Q: The target is an Hpt domain-containing protein from an unclassified Paracoccus: MLDWGRIHELREEVGEDEFSLILDLFLDEVEGVVMRLAGREPARLASDLHFLVGCARNLGFRSFDRICVRSERLACNDRADEIRLDELIACYASSKRALFQGLQADQLGEGRWRA

The starting antibody Fv, numbered sequentially along each chain, is: VH: QVQLQQSGAELVKPGASVKLSCKASGYNFLAYPLYWVKQRPGQGLEWIGEINFLTGEANFNEKFKSKATLTVDKSSSTAYMQLSSLTSEDSAVYYCTRDHPNSYWGQGTLVTVSA VL: DIQMTQSPASLSVSVGETVTITCRASENIGRYLAWYQQKQGKSPQLLVYAASNREDGVPSRFSGSGSGTQYSLKINSLQSEDFGSYYCQHEGDDSRTFGGGTKLEIK

Predicted structure:
Amino acid sequence: MLDWGRIHELREEVGEDEFSLILDLFLDEVEGVVMRLAGREPARLASDLHFLVGCARNLGFRSFDRICVRSERLACNDRADEIRLDELIACYASSKRALFQGLQADQLGEGRWRA
Amino acid sequence: QVQLQQSGAELVKPGASVKLSCKASGYNFLAYPLYWVKQRPGQGLEWIGEINFLTGEANFNEKFKSKATLTVDKSSSTAYMQLSSLTSEDSAVYYCTRDHPNSYWGQGTLVTVSA
Amino acid sequence: DIQMTQSPASLSVSVGETVTITCRASENIGRYLAWYQQKQGKSPQLLVYAASNREDGVPSRFSGSGSGTQYSLKINSLQSEDFGSYYCQHEGDDSRTFGGGTKLEIK
């Protein structure tokens, strides 16, 4: 689901304190696009999916990357009706939960270590 | 509103360097790469490279790898392009631009290399 | 490196005519192609993205088509404000190569 190697690399590149802020800002933008996909804007579908592929790769959202790539190919080949937007949205939500659960486990592990 | 505000015109001597700026405002710039484009007088558009605001990583057209250096300052939402070892071939208008889902272009910066 | 071959390089036409500009990619780029218009002294403006999708505010007389390696921009019933230069561009992850451009002039 997640590429934790990529996620850790990103955290090191931006710093721990900046990572949390940058992550929140980045996810706010991504969720805005995901909400737009739920609308009835087929003309923007391919462009929005292209954006989400880039975002998924930046964040290490491996499963979300895959479904966005597959969905983008369908949109670009006049097969947009085959795109499972419900699965794409669910995959994003699961990836986000897994990310924050993994980050929280690191903090809890550190806290238990000190307790 | 989205704006890409570029620095002012430059008159420089051959062999010198110049640093151009592009300040992004009115959108979440961390989610969108920024691209640089060259246009010599009376000629077409040439892609120079792109910079990832999130990671600071740059990707270049091979022609420009030794000519251009791309950097970002996240705190000021500003991207920079430094052009080195200037010759008359570098006299051009330089644009910064952000693509999809909507397209935005800076106003361009004229660089004139004159003895 | 993906090369974009655009034709014709220039075209003299009258208002009301239909114009087709073509762009050929050196390899399959799917639908990752944009069309830009640049009027003299101005920044380029996006007309079409993803080969066939018009940007907001672009008149319906502009249409993009194609996929794979062959792409076209068509201007139906040319208007006086349509004169200028037109560029195709590959919208790739590692390459955003422009075509050589087409200058559209009044006949």

A: All structures and binding effects here are computed predictions, not measurements.

Q: What does VH A31Y do?

A: It scores below the starting design, which remains the reference. This CDR-H1 alanine nestles against target F26, E29 and F51. Tyrosine yields no reliable pose, perhaps because it is too bulky.

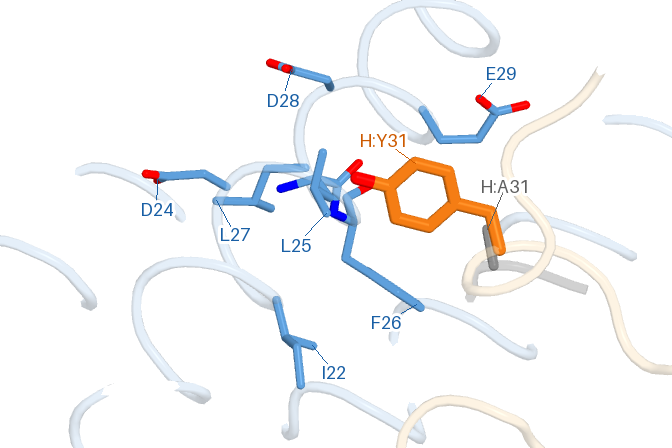
VH A31Y overlaid on the earlier pose near target F26 and E29, with the old side chain gray, the new one orange and target residues blue. The close-ups each come from a single predicted structure, whose polar contacts are dashed; the text follows the consensus of the predictions, so the two can differ.

Q: And VL E91F, in CDR-L3?

A: Computed binding goes up, making this variant the reference. Glutamate only grazes target H50, whereas phenylalanine rests against it, plausibly a better partner for the histidine ring. VL R31 also gains a salt bridge to target D78, and VL Y32 meets target C76.

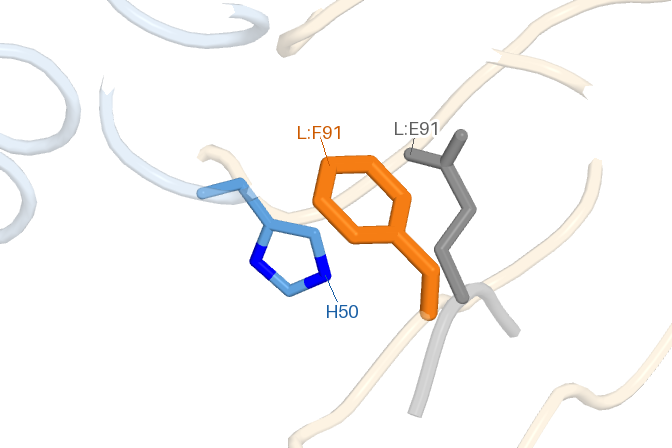
VL E91F beside target H50.

Q: What about VH L54V?

A: It is predicted to bind far worse. The CDR-H2 leucine touches target L10 and F26, and the shorter valine may not reach that hydrophobic patch, though its placement is uncertain.

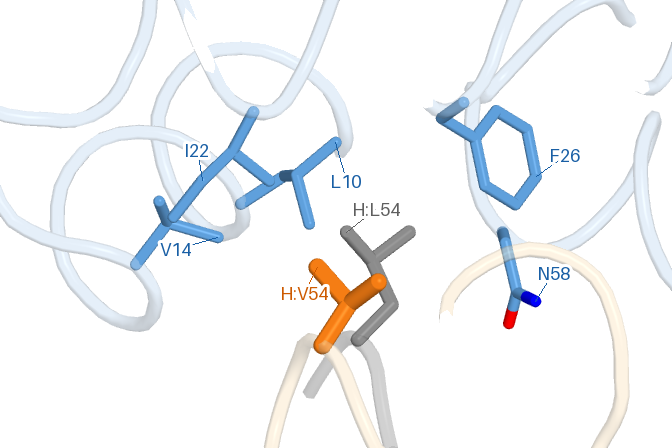
VH L54V overlaid on the earlier pose near target L10 and F26.

Q: How does VH Y32Q fare?

A: The modelled interface deteriorates sharply. This CDR-H1 tyrosine hydrogen-bonds to target E29 and lies against E29 and F51. Glutamine gives no dependable pose; presumably its amide cannot replace the ring.

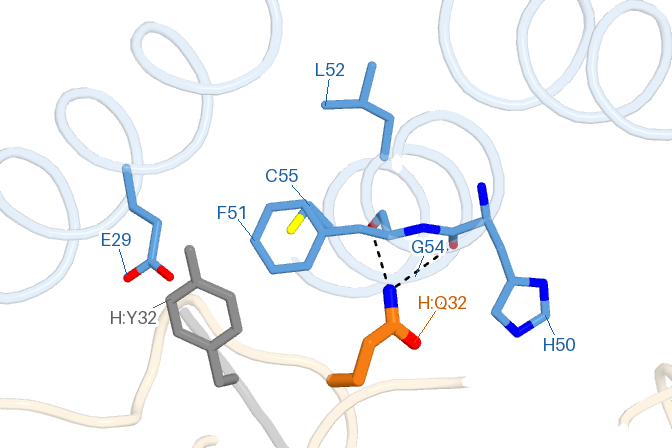
VH Y32Q near target E29 and F51.

Q: What happens with VH A31P?

A: Computed binding is about unchanged, so the reference keeps alanine. Proline, also compact, touches the same target residues: F26, E29 and F51.

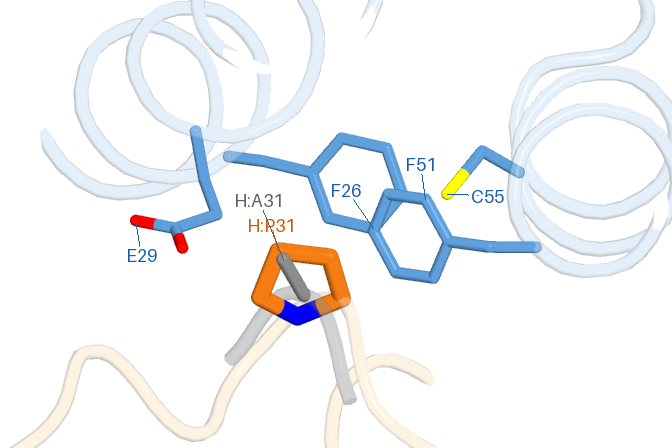
VH A31P with target F26, E29 and F51.

Q: And VL Y32R, in CDR-L1?

A: This variant is expected to be a stronger binder and becomes the reference. Tyrosine's packing against target E72 and C76 gives way to a salt bridge with E72, suggesting that positive charge suits this spot. Neighbouring VL R31 gains a hydrogen bond to the target's C76 backbone and contact with N77.

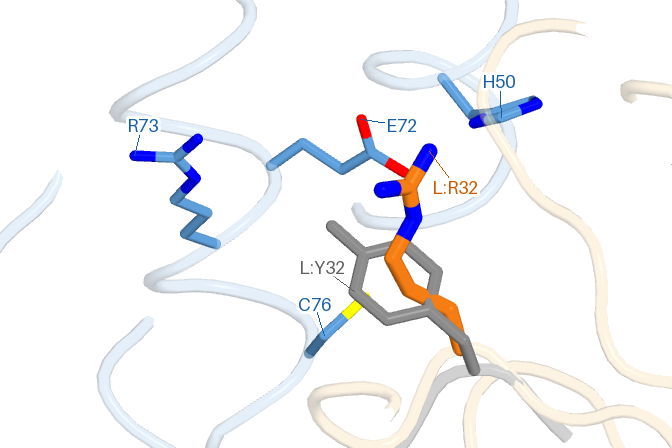
VL Y32R near target E72 and C76.

Q: What if VH Y32F and VH N52D come together?

A: The pair scores far below the reference, with no trustworthy pose. Phenylalanine lacks the hydroxyl for bonding to target E29, while aspartate puts a charge where the CDR-H2 asparagine bonds to target N58. Either mutation, or both, could be responsible.

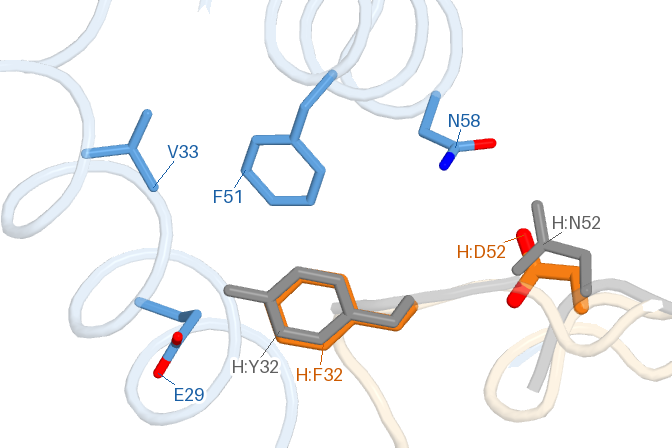
VH Y32F and VH N52D overlaid on the earlier pose near target E29, F51 and N58.

Q: What does VH L54F change?

A: It scores about level, and leucine stays. Phenylalanine keeps leucine's contacts with target L10, V14 and F26 and adds I22, L23 and L59, while VH T55 meets target L10 and N58. However, VH N52 loses its hydrogen bond to target N58, which may offset the extra packing.

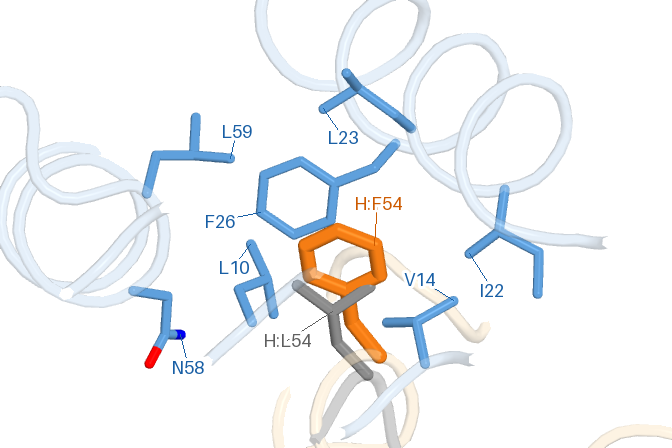
VH L54F among target L10, V14, I22, L23, F26 and L59.

Q: And VL D93Y, in CDR-L3?

A: The modelled interface improves, giving a new reference. Aspartate forms a salt bridge with target R57; tyrosine instead spreads across H50, V53, R57 and E72 and hydrogen-bonds to E72. New hydrogen bonds also link the VL G92 backbone to target H50, and VL N53 to the target's A43 backbone. Together these apparently outweigh losing both aspartate's bridge and that between VL R32 and target E72.

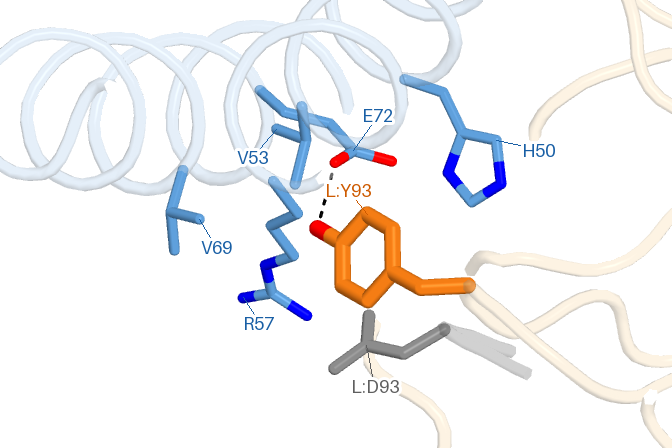
VL D93Y with target H50, V53, R57 and E72.

Q: How about VH A31F?

A: Computed binding goes down. The ring keeps target F26 and E29 but trades F51 for L25. VH N28 loses its hold on the target's L25 backbone and E29, and VH L30 leaves target I22, suggesting that bulk displaces the loop.

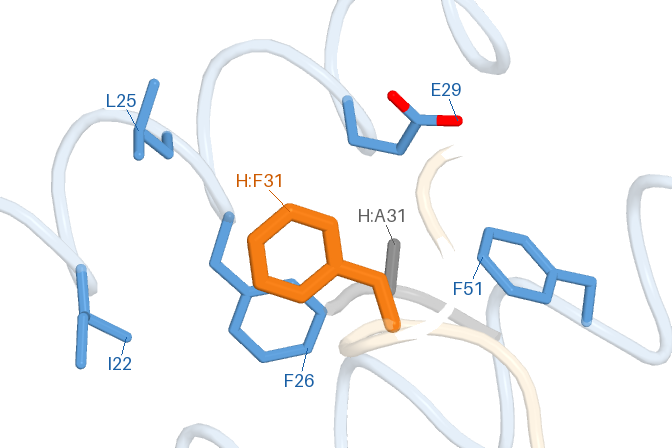
VH A31F near target L25, F26, E29 and F51.

Q: What of VH H100Y with VL G30D?

A: The variant is predicted to bind better, and both mutations enter the reference. In CDR-H3, histidine touches target H50, whereas tyrosine lies against V33, S47, D48 and F51 and hydrogen-bonds to D48. In CDR-L1, glycine merely brushes target C76 and N77, whereas aspartate forms a salt bridge with R73.

Some contacts go: VH A31 with target F51, the VH P101 backbone with target S47, and VL R31 with target D78. This comparison cannot divide the credit between the mutations.

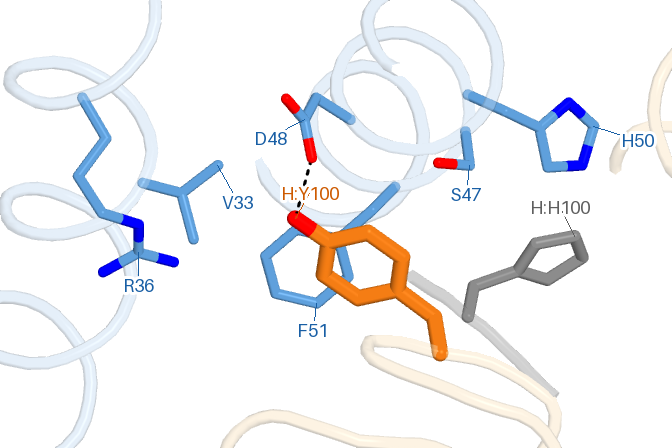
VH H100Y among target V33, S47, D48, H50 and F51.

Q: How does VH A31F behave in this background?

A: It again scores below the reference. Phenylalanine adds target L25 to alanine's F26 and E29, but VH N28 and VH L30 suffer the same losses as before. New contacts from VH L54, T55 and P101 apparently fail to compensate.

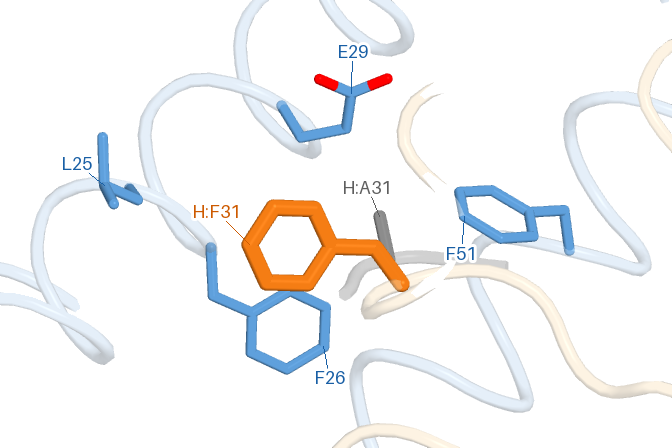
VH A31F beside target L25, F26 and E29.

Q: And VH N28R, in the same loop?

A: Computed binding holds roughly steady, so asparagine stays. Its hydrogen bonds to the target's L25 backbone and E29 are exchanged for salt bridges with D28 and E29, seemingly an even trade.

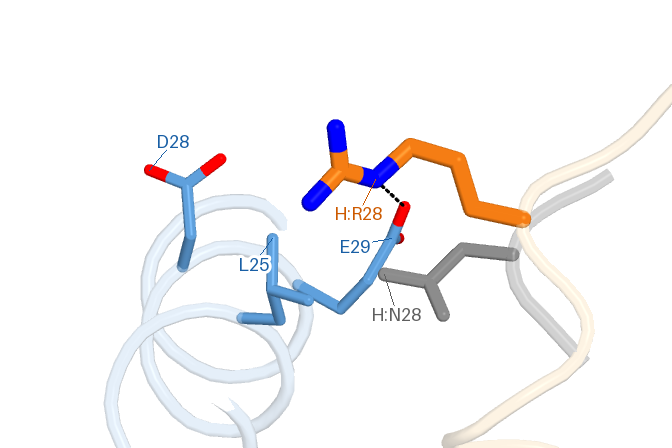
VH N28R with target L25, D28 and E29.

Q: What does VH Y100V do?

A: It is expected to be a weaker binder. Valine touches only target H50, giving up tyrosine's broad packing and hydrogen bond to D48. VH A31 regains target F51, but VL N53 loses target A43 and VL D56 its bridge to target R44. Tyrosine's reach therefore appears to matter in its own right.

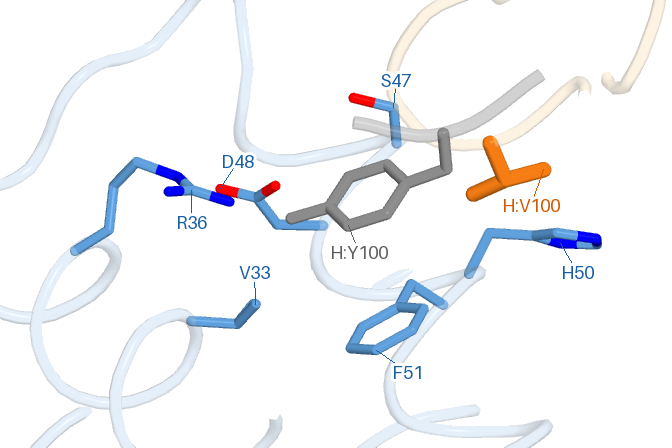
VH Y100V near target D48, H50 and F51.

Q: What about VL R31N?

A: It scores about the same, leaving the reference unchanged. Asparagine loses target N77 but keeps the packing and backbone hydrogen bond at C76, so arginine's charge seems dispensable here.

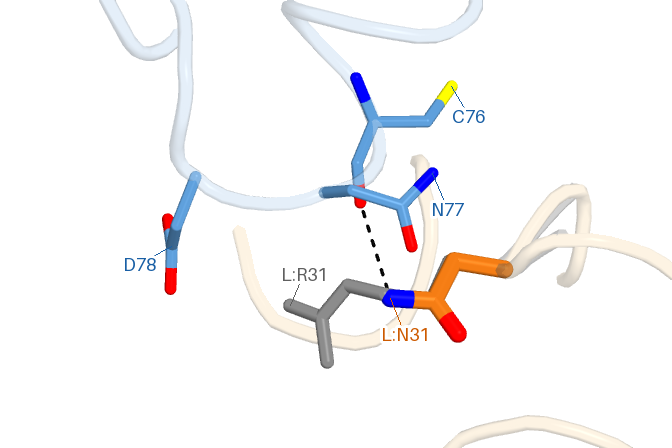
VL R31N beside target C76 and N77.

Q: And VH N52A together with VL R32L?

A: Computed binding goes down steeply. Alanine gives up the hydrogen bond to target N58. Leucine still touches target E72 and removes a like charge near R73, but cannot form arginine's salt bridge with E72, present again in the reference. Both polar losses may contribute.

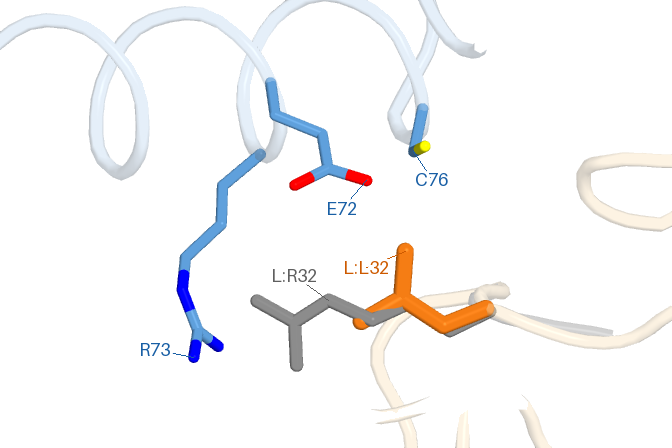
VL R32L near target E72 and R73.

Q: How does VL R54L compare?

A: It is predicted to bind about equally well and is not kept. This CDR-L2 arginine only skims target R44, and leucine makes no lasting contact, so probably little is at stake.

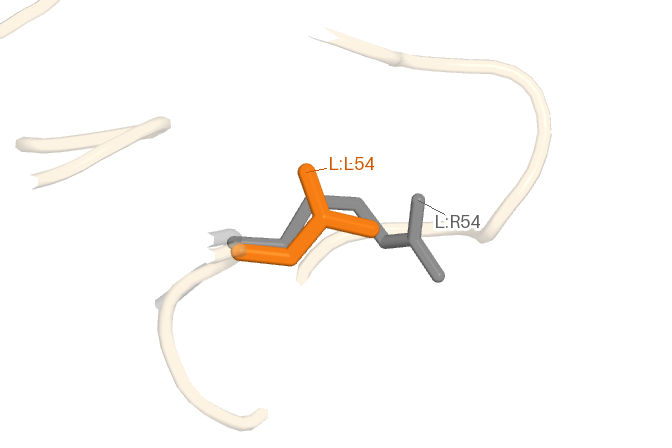
VL R54L, with no target residue close enough to show.

Q: What about VH N52D with VL Y93G?

A: The modelled interface deteriorates. Aspartate retains the hydrogen bond to target N58, but glycine hardly reaches H50 and drops tyrosine's other contacts. VL D30 also loses its bridge to target R73, and VL R31 its packing against target C76 and N77. The missing ring is a plausible cause, though neither mutation is isolated.

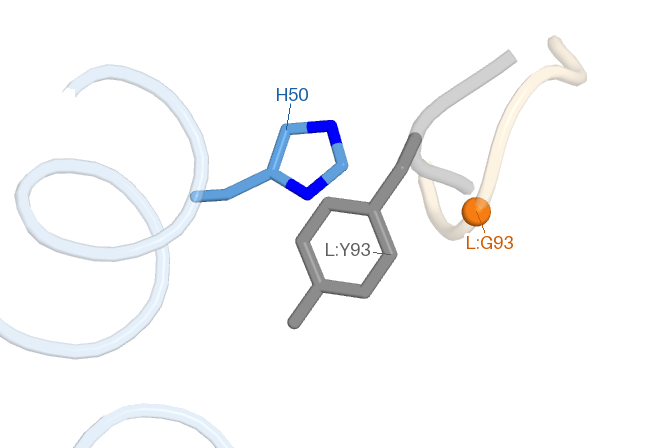
VL Y93G near target H50, with the old binder overlaid on the new pose.

Q: Which design is best overall?

A: The one carrying VH H100Y with VL G30D, Y32R, E91F and D93Y. It is predicted to bind far better than the start, with a confidently modelled interface: VH: QVQLQQSGAELVKPGASVKLSCKASGYNFLAYPLYWVKQRPGQGLEWIGEINFLTGEANFNEKFKSKATLTVDKSSSTAYMQLSSLTSEDSAVYYCTRDYPNSYWGQGTLVTVSA VL: DIQMTQSPASLSVSVGETVTITCRASENIDRRLAWYQQKQGKSPQLLVYAASNREDGVPSRFSGSGSGTQYSLKINSLQSEDFGSYYCQHFGYDSRTFGGGTKLEIK

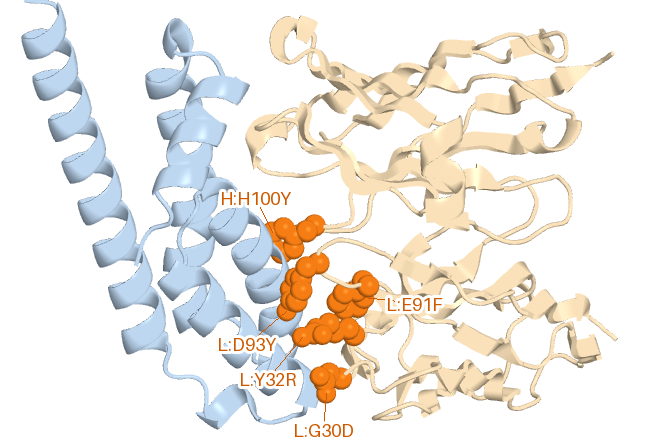
The final complex, with the target pale blue, the binder pale orange and mutated side chains as orange spheres.

Q: What does this target want from a binder?

A: The predictions favor aromatic rings around target H50 and F51: phenylalanine at VL 91, and tyrosines at VL 93, VH 100 and VH 32, which also hydrogen-bond to target E72, D48 and E29, respectively. They favor a compact residue at VH 31 and leucine or phenylalanine at VH 54, against target L10 and F26.

Polar partners complete the modelled site: VL R32 for target E72, VH N52 for target N58, and VL D30 for target R73, although the last two are never changed alone. The predictions argue against large rings at VH 31, valine at VH 54, and stripping the interface tyrosines of their rings.